Engineer: What surface does this antibody Fv cover? Its target is the Activator of Hsp90 ATPase homologue 1/2-like C-terminal domain-containing protein.

The target sequence is: MEHEKKEITVKVQVNLSPHIVWEYWTDPEHIVNWNCASDDWHTPTAVNDLQQGGWFRWRMEAKDRSAGFDFEGRYDEIVPNEKIIYTMADGRRVKILFTNVDNNTLITETFDTETLNPADMQRAGWQAILDRFKYYVELNEK

The starting Fv is: VH: QVQLVQSGAEVKKPGSSVKVSCKASGGTKNILDIHWVRQAPGQGLEWIGRITQFFYIINYNQKFKGRATITADKSTSTAYMELSSLRSEDTAVYYCARENVTRYNSFDYWGQGTLVTVSS VL: QIQLTQSPSSLSASVGDRVTITCSASSSIEELYWYQQKPGKAPKAWIYYTNKLASGVPSRFSGSGSGTDYTLTISSLQPEDFATYYCQQSFFGTWTFGGGTKVEIK

Predicted complex (target, then binder):
């Protein structure tokens, strides 16, 4: 049907170089601090074997303990400071580009859609995580 | 306290489909985070699949991929599992279950079970 | 997919006996979960995270293990411990149960 998109792209510009952004994006000690869409959620643990064929598992939980799940995937391609491609445990693919823009970083995240939630809701959730990442990195590098 | 209430027992013929429902209540906001597990008479537990609200992640045991379909309706707080092309081996009690958030990857909340009997 | 093999499939023991049930994984896992199931009932979570007892579980139960080898131990078997015990793990979007161990009291 026309409403169903195959993939959605979200973007954010981080006012720090790709090298710094990459370190914050990939380090489990940072991931646990930025990987949530709202203050109602947190990521208490993260495992990240950052290599082609490696896997990741980030535990995501509602703070009121009403829900939680493991966000898991396997890395298909990694180009340090530039590109990550991974496949989620349900088969959906995600591509992340870290583009140098005048020593800042444009993060472009393109993900396969699912069919339970409206496209606008999916976009908003993924964008919110990107926006929190930007806030976290820029706060910590001041 | 989370409560999971499932639809009633069903008798089905081989080749047909069954759709079991699981309604969550008891104050949880993420009622769509549901697992499905079955148990044939005198047999062990077998995980079928799960659905989560966040990122709408659906996973299936490879054994059931192509035959099992897991869905949810947020407006009624109800999850569904449909199994198609039924055979006598699919006779089992079908449970819905939820994970314990603080002891994750374990199932603390179980529905009462739905007996599905497949016979000619 | 990680397979879990429970051993023994069944056992019969006397009240007061020490009972050990094993669960072996086909590859290394981080933690294991145990369930108790009585006839006609849904399973109950029993041991979390390899060695942590669920609420209300008697202290005669314990869990241990790492890597591929895990155990559930009952230090002094009681009549109410008649049940089938299942191990369970999850990895990469897949949950797996062991085949179960039926414990019968002589």

Analyst: It covers several strands and adjoining loops, with a hydrophobic patch formed by Trp41, Met60, Phe69, Phe71 and helical Trp126. Nearby lie charged residues including Arg57, Arg59, Arg65 and Asp90. All structures and outcomes here are computed, and none is measured. Binder residues carry HC or LC for heavy or light chain, and unprefixed residues are the target's. Numbering runs sequentially along each chain, following no antibody scheme.

Engineer: Each step is compared with the reference, the best design so far. What does HC T52W in CDR-H2 do?

Analyst: It is predicted to be very damaging. HC Thr52 only grazes Phe69, and with tryptophan the Fv has no reliable placement. The large indole may not fit against this strand.

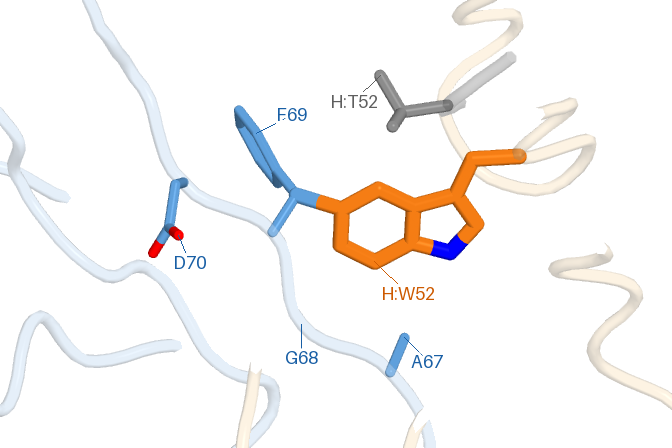
HC T52W is shown near target Ala67, Gly68, Phe69 and Asp70, with the old side chain gray, the new one orange and target residues blue. These views use one predicted model apiece and draw its polar contacts as dashes; the text goes by what most predictions agree on, which may be fewer bonds.

Engineer: How about HC T52G with HC F54S?

Analyst: Predicted binding is greatly reduced. In the reference, HC Phe54 rests against Trp41, Met60 and Phe69, while the variant yields no dependable complex. Serine probably covers that hydrophobic patch poorly, though glycine could also loosen the loop.

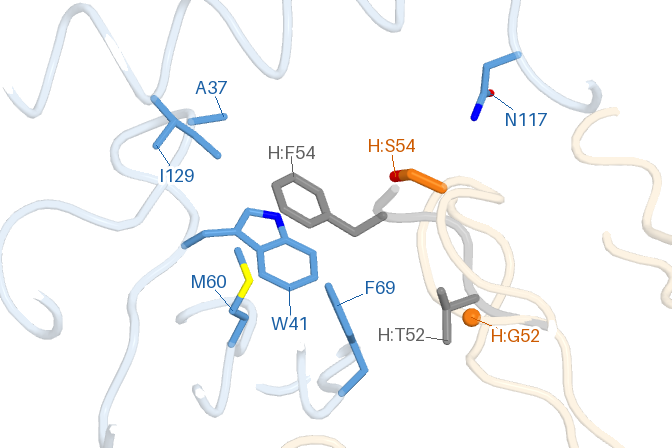
HC F54S and T52G are overlaid on the reference pose near target Trp41, Met60 and Phe69.

Engineer: And HC Y56H, further along CDR-H2?

Analyst: That variant is predicted to bind much more weakly. HC Tyr56 lies along Glu114, Thr115 and Leu116, and its backbone hydrogen-bonds to Arg92. The smaller, more polar histidine may cover this target loop less well, but the variant's position is too uncertain to tell.

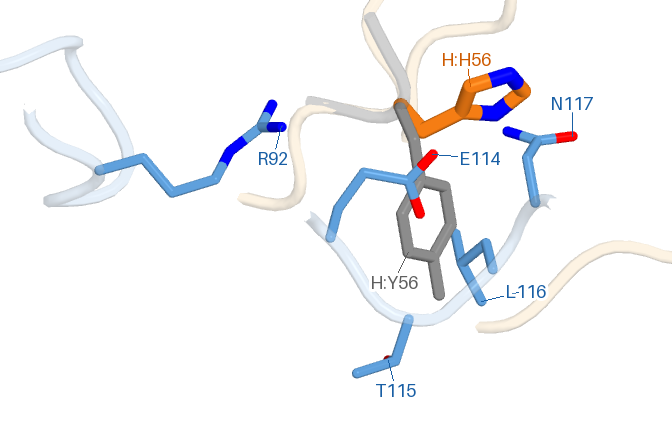
HC Y56H appears beside target Arg92, Glu114, Thr115 and Leu116.

Engineer: What happens with HC F54I plus HC Y104Q in CDR-H3?

Analyst: Predicted binding is reduced. HC Ile54 keeps Trp41 and Phe69 but loses Met60. HC Gln104 touches Arg59 as the tyrosine does and adds a hydrogen bond to it. Thinner hydrophobic packing is a plausible cost, although the pair doesn't isolate it.

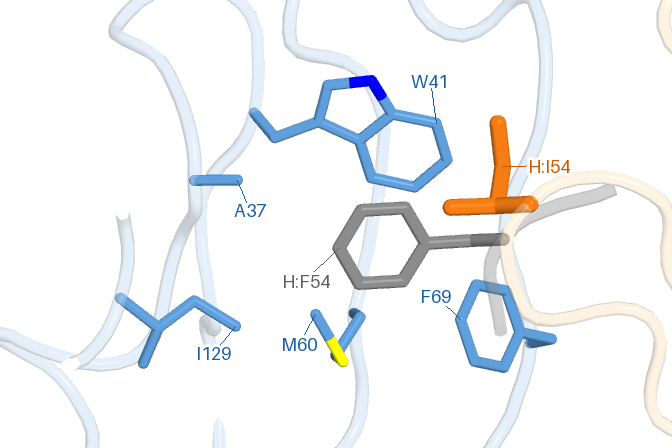
HC F54I is drawn with target Trp41, Met60 and Phe69.

Engineer: What about HC R50Q with HC E99D?

Analyst: The pair is predicted to be severely damaging. HC Arg50 in CDR-H2 only skims Asp70, whereas HC Glu99 in CDR-H3 forms a salt bridge with Arg59. Aspartate keeps the charge but may be too short to reach. The variant has no trustworthy structure to confirm that.

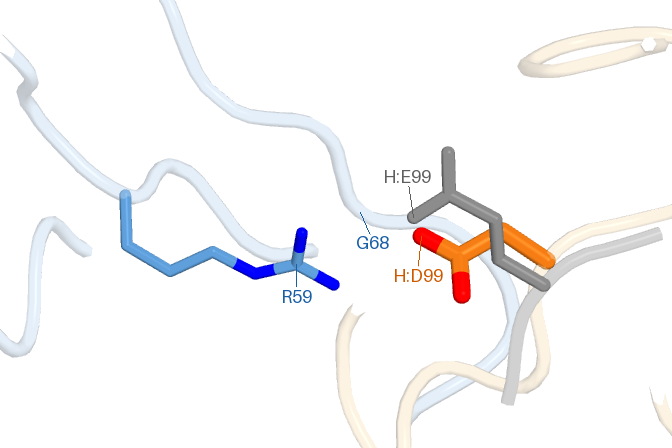
HC E99D is shown with target Arg59 and Gly68.

Engineer: How does HC D108A, at the base of CDR-H3, fare?

Analyst: It is predicted to be advantageous and becomes the reference. Neither side chain holds a steady target contact. Elsewhere, HC Lys29 gains a salt bridge with Asp40 and contacts with Trp41 and Ala62. The effect seems indirect, and the local contacts don't explain it.

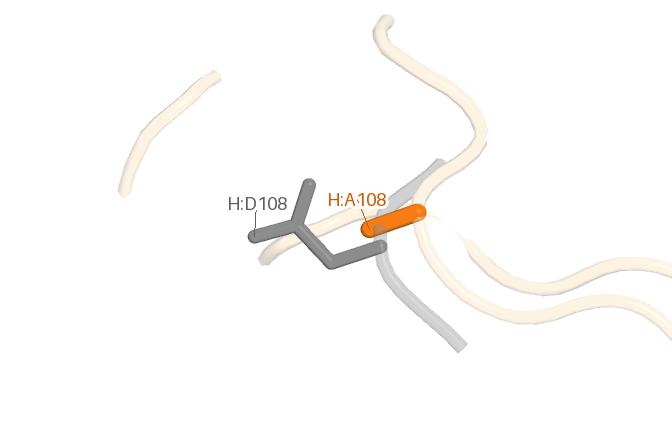
HC D108A is shown with no target residue near enough to draw.

Engineer: What do HC I58Y and HC V101W do together?

Analyst: Predicted binding drops sharply. HC Ile58 hardly meets Asp90, but HC Val101 in CDR-H3 nestles against Arg65 and Ala67, with a backbone hydrogen bond to Arg59. The variant cannot be placed with confidence, perhaps because one or both new rings crowd the interface.

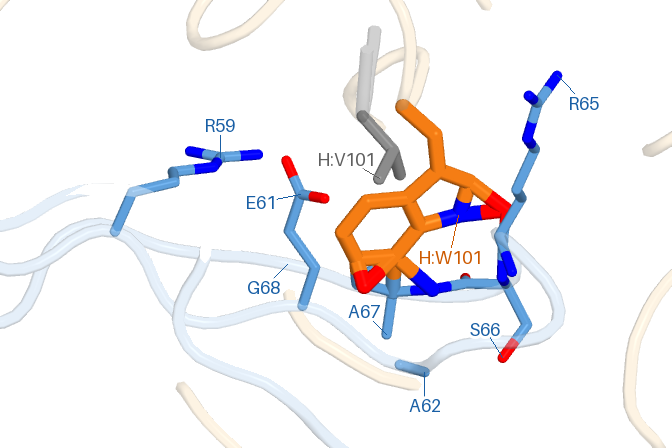
HC V101W sits among target Arg59, Glu61, Arg65 and Ala67.

Engineer: And HC T52F with HC F55K?

Analyst: This step is predicted to be highly damaging. HC Phe55 contacts Met60, Phe69, Phe71 and Trp126, and its backbone bonds to Arg92. Lysine retains only Phe69, and its charge probably suits the patch poorly. HC Lys29 also loses its contacts. New packing, including HC Phe52 against Ala67 and Phe69, doesn't compensate.

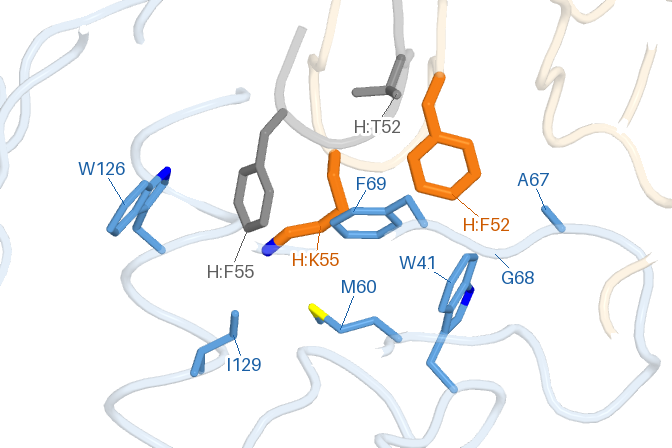
HC F55K and T52F are drawn with target Met60, Ala67, Phe69 and Trp126.

Engineer: What comes of HC I34V with HC T102D?

Analyst: The design is predicted to bind more tightly, so both mutations join the reference. In CDR-H3, HC Thr102 simply leans on Arg65, whereas aspartate forms a salt bridge with it. That charge pairing is the likeliest explanation. Still, HC Val34 in CDR-H1, which like the isoleucine has no steady contact, could help indirectly, and HC Thr52 now settles against Phe69.

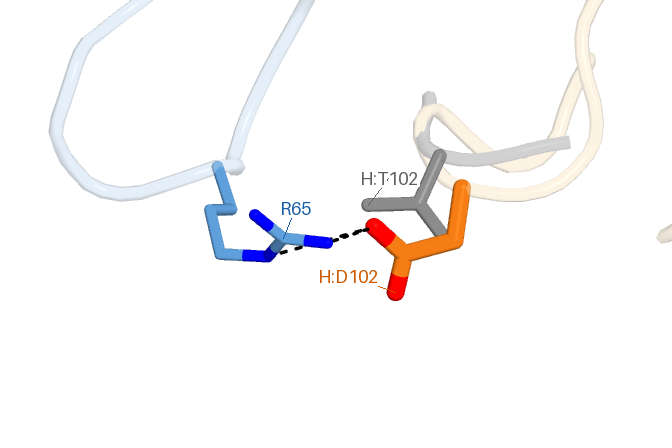
HC T102D is shown beside target Arg65.

Engineer: How about HC F54G with HC F55I?

Analyst: Predicted binding is far weaker, with no convincing bound arrangement. Between them, the two phenylalanines cover Trp41, Met60, Phe69, Phe71 and Trp126. Glycine and isoleucine probably offer too little surface to replace them.

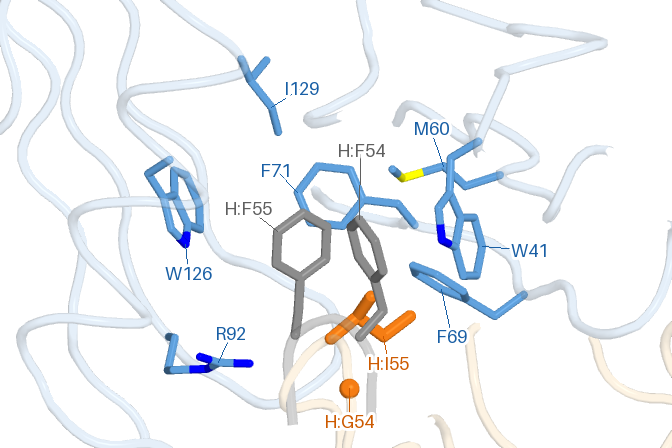
HC F55I and F54G are overlaid on the reference pose near target Trp41, Met60, Phe69, Phe71 and Trp126.

Engineer: What about HC Y56M with LC E30I in CDR-L1?

Analyst: The combination is predicted to be damaging. HC Met56 keeps Glu114 and Leu116 and reaches Asn117, but gives up Thr115 and the backbone bond to Arg92. LC Glu30 has a salt bridge with Arg57, which uncharged isoleucine merely brushes. Either loss could matter.

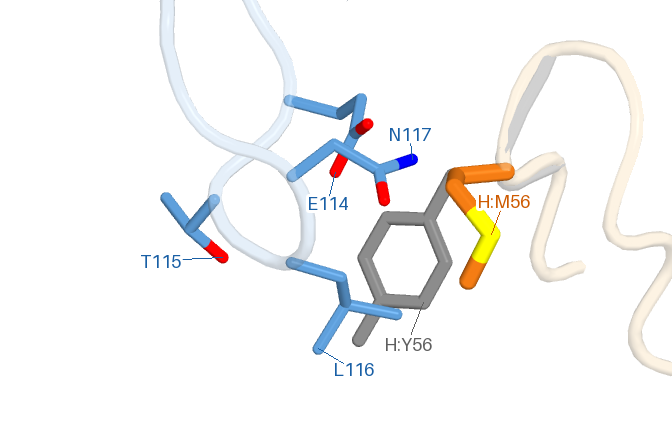
HC Y56M appears with target Glu114, Thr115, Leu116 and Asn117.

Engineer: And HC Y56M combined with HC V101L and LC F92I?

Analyst: Predicted binding is strongly reduced. HC Met56 again lacks Thr115 and the Arg92 bond. HC Leu101 trades Glu61 for Ser66 and Gly68. In CDR-L3, LC Phe92 lies across Gly73, Arg74 and Ala89, while isoleucine meets Trp55 and Glu72 instead. Three contact areas shift at once, so the cause can't be assigned.

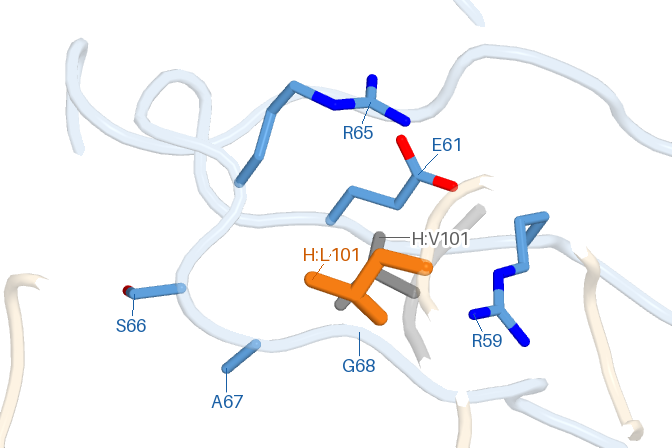
HC V101L is drawn with target Glu61, Arg65, Ser66, Ala67 and Gly68.

Engineer: What is the result of HC T28G with HC I57D?

Analyst: The variant is predicted to bind far more weakly. HC position 28 grazes Ser66 with either residue. HC Ile57 in CDR-H2 fits against Phe69, Met88 and Asp90, and aspartate replaces that packing with a negative charge near Asp90. Repulsion and lost hydrophobic contact probably both count, despite a new salt bridge from LC Glu31 to Arg57.

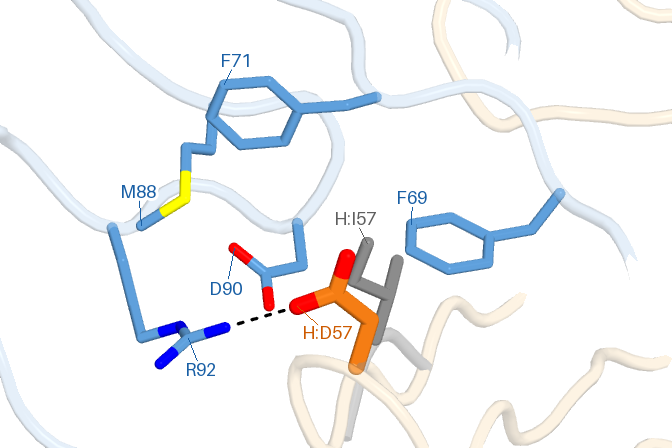
HC I57D is shown near target Phe69, Met88 and Asp90.

Engineer: How do HC F54I, HC V101L and HC D102T fare together?

Analyst: They are predicted to be very damaging. HC Ile54 holds only Phe69, HC Leu101 slips off Glu61 and Arg65, and HC Thr102 touches Arg65 without a salt bridge. Losses in both loops may add up.

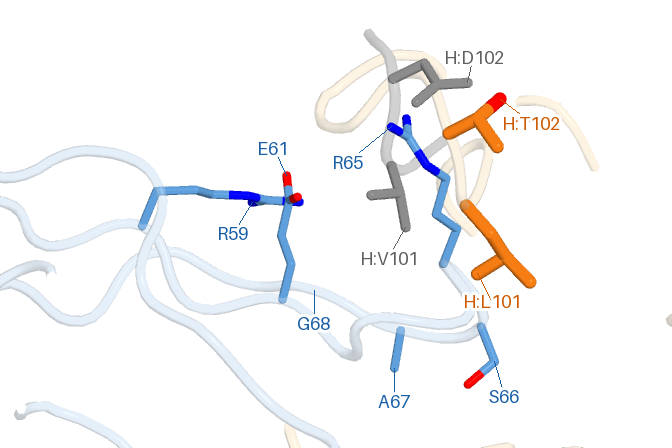
HC V101L and D102T appear beside target Glu61, Arg65, Ser66 and Ala67.

Engineer: What about HC F54L with HC Y104K?

Analyst: Predicted binding is improved, and both enter the reference. HC Leu54 keeps Trp41, Met60 and Phe69. Leucine branches further from the backbone than isoleucine, which may suit this patch better. HC Lys104 stays against Arg59 but loses the tyrosine's packing and hydrogen bond with Glu61. HC Ile31 gains Ser66, while HC Lys29 lets go of Asp40 and Ala62. These mixed changes don't clearly explain the gain.

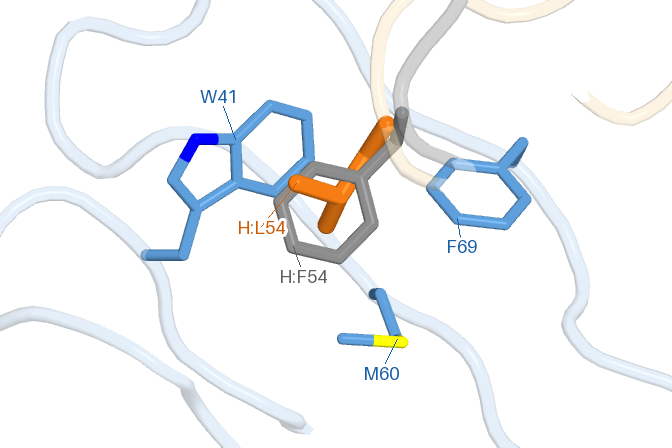
HC F54L is drawn with target Trp41, Met60 and Phe69.

Engineer: And HC D33S, HC N100D and LC T94I?

Analyst: The trio is predicted to be advantageous and is carried forward. In CDR-H1, HC Asp33 brushes Ala67, and serine brushes Gly68 too. The other two positions, in CDR-H3 and CDR-L3, have no steady contact before or after. HC Gln53 gains Trp41 and framework HC Thr71 gains Leu116, while hydrogen bonds from HC Asn105 to Asp70 and LC Phe92 to Glu72 disappear. The reason for the improvement is unclear.

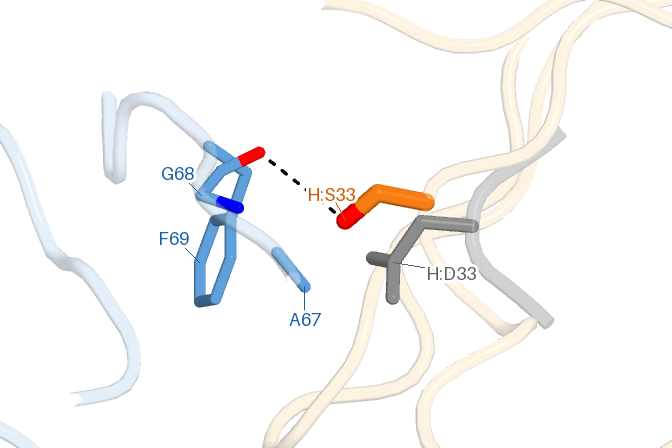
HC D33S is shown near target Ala67, Gly68 and Phe69.

Engineer: Which design is best overall?

Analyst: The one carrying HC D33S, I34V, F54L, N100D, T102D, Y104K and D108A, plus LC T94I. It is predicted to bind much more tightly than the start, with a confidently modelled interface.

Its sequence is: VH: QVQLVQSGAEVKKPGSSVKVSCKASGGTKNILSVHWVRQAPGQGLEWIGRITQLFYIINYNQKFKGRATITADKSTSTAYMELSSLRSEDTAVYYCAREDVDRKNSFAYWGQGTLVTVSS VL: QIQLTQSPSSLSASVGDRVTITCSASSSIEELYWYQQKPGKAPKAWIYYTNKLASGVPSRFSGSGSGTDYTLTISSLQPEDFATYYCQQSFFGIWTFGGGTKVEIK

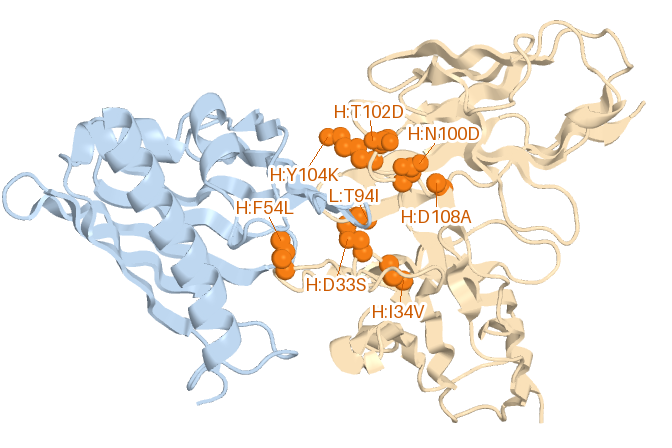
The whole final complex shows the target in pale blue and the binder in pale orange, with side chains that differ from the start as orange spheres.

Engineer: So what does this target want from a binder?

Analyst: The predictions favor a hydrophobic CDR-H2 around Phe69: leucine or phenylalanine at HC 54, phenylalanine at HC 55 reaching Phe71 and Trp126, and isoleucine at HC 57 against Met88. They also favor keeping HC Tyr56 along Glu114 and Leu116, LC Phe92 across Gly73 and Arg74, and the compact HC Thr52 and HC Val101. Around that core, they favor acids facing the target's arginines: HC Glu99 with Arg59, HC Asp102 with Arg65 and LC Glu30 with Arg57.

They disfavor large rings at HC 52 or 101, tiny residues or isoleucine at HC 54, histidine or methionine at HC 56, lysine at HC 55 and an acid at HC 57 beside Asp90. Most of these mutations come in combinations, so the preferences at individual positions remain inferences.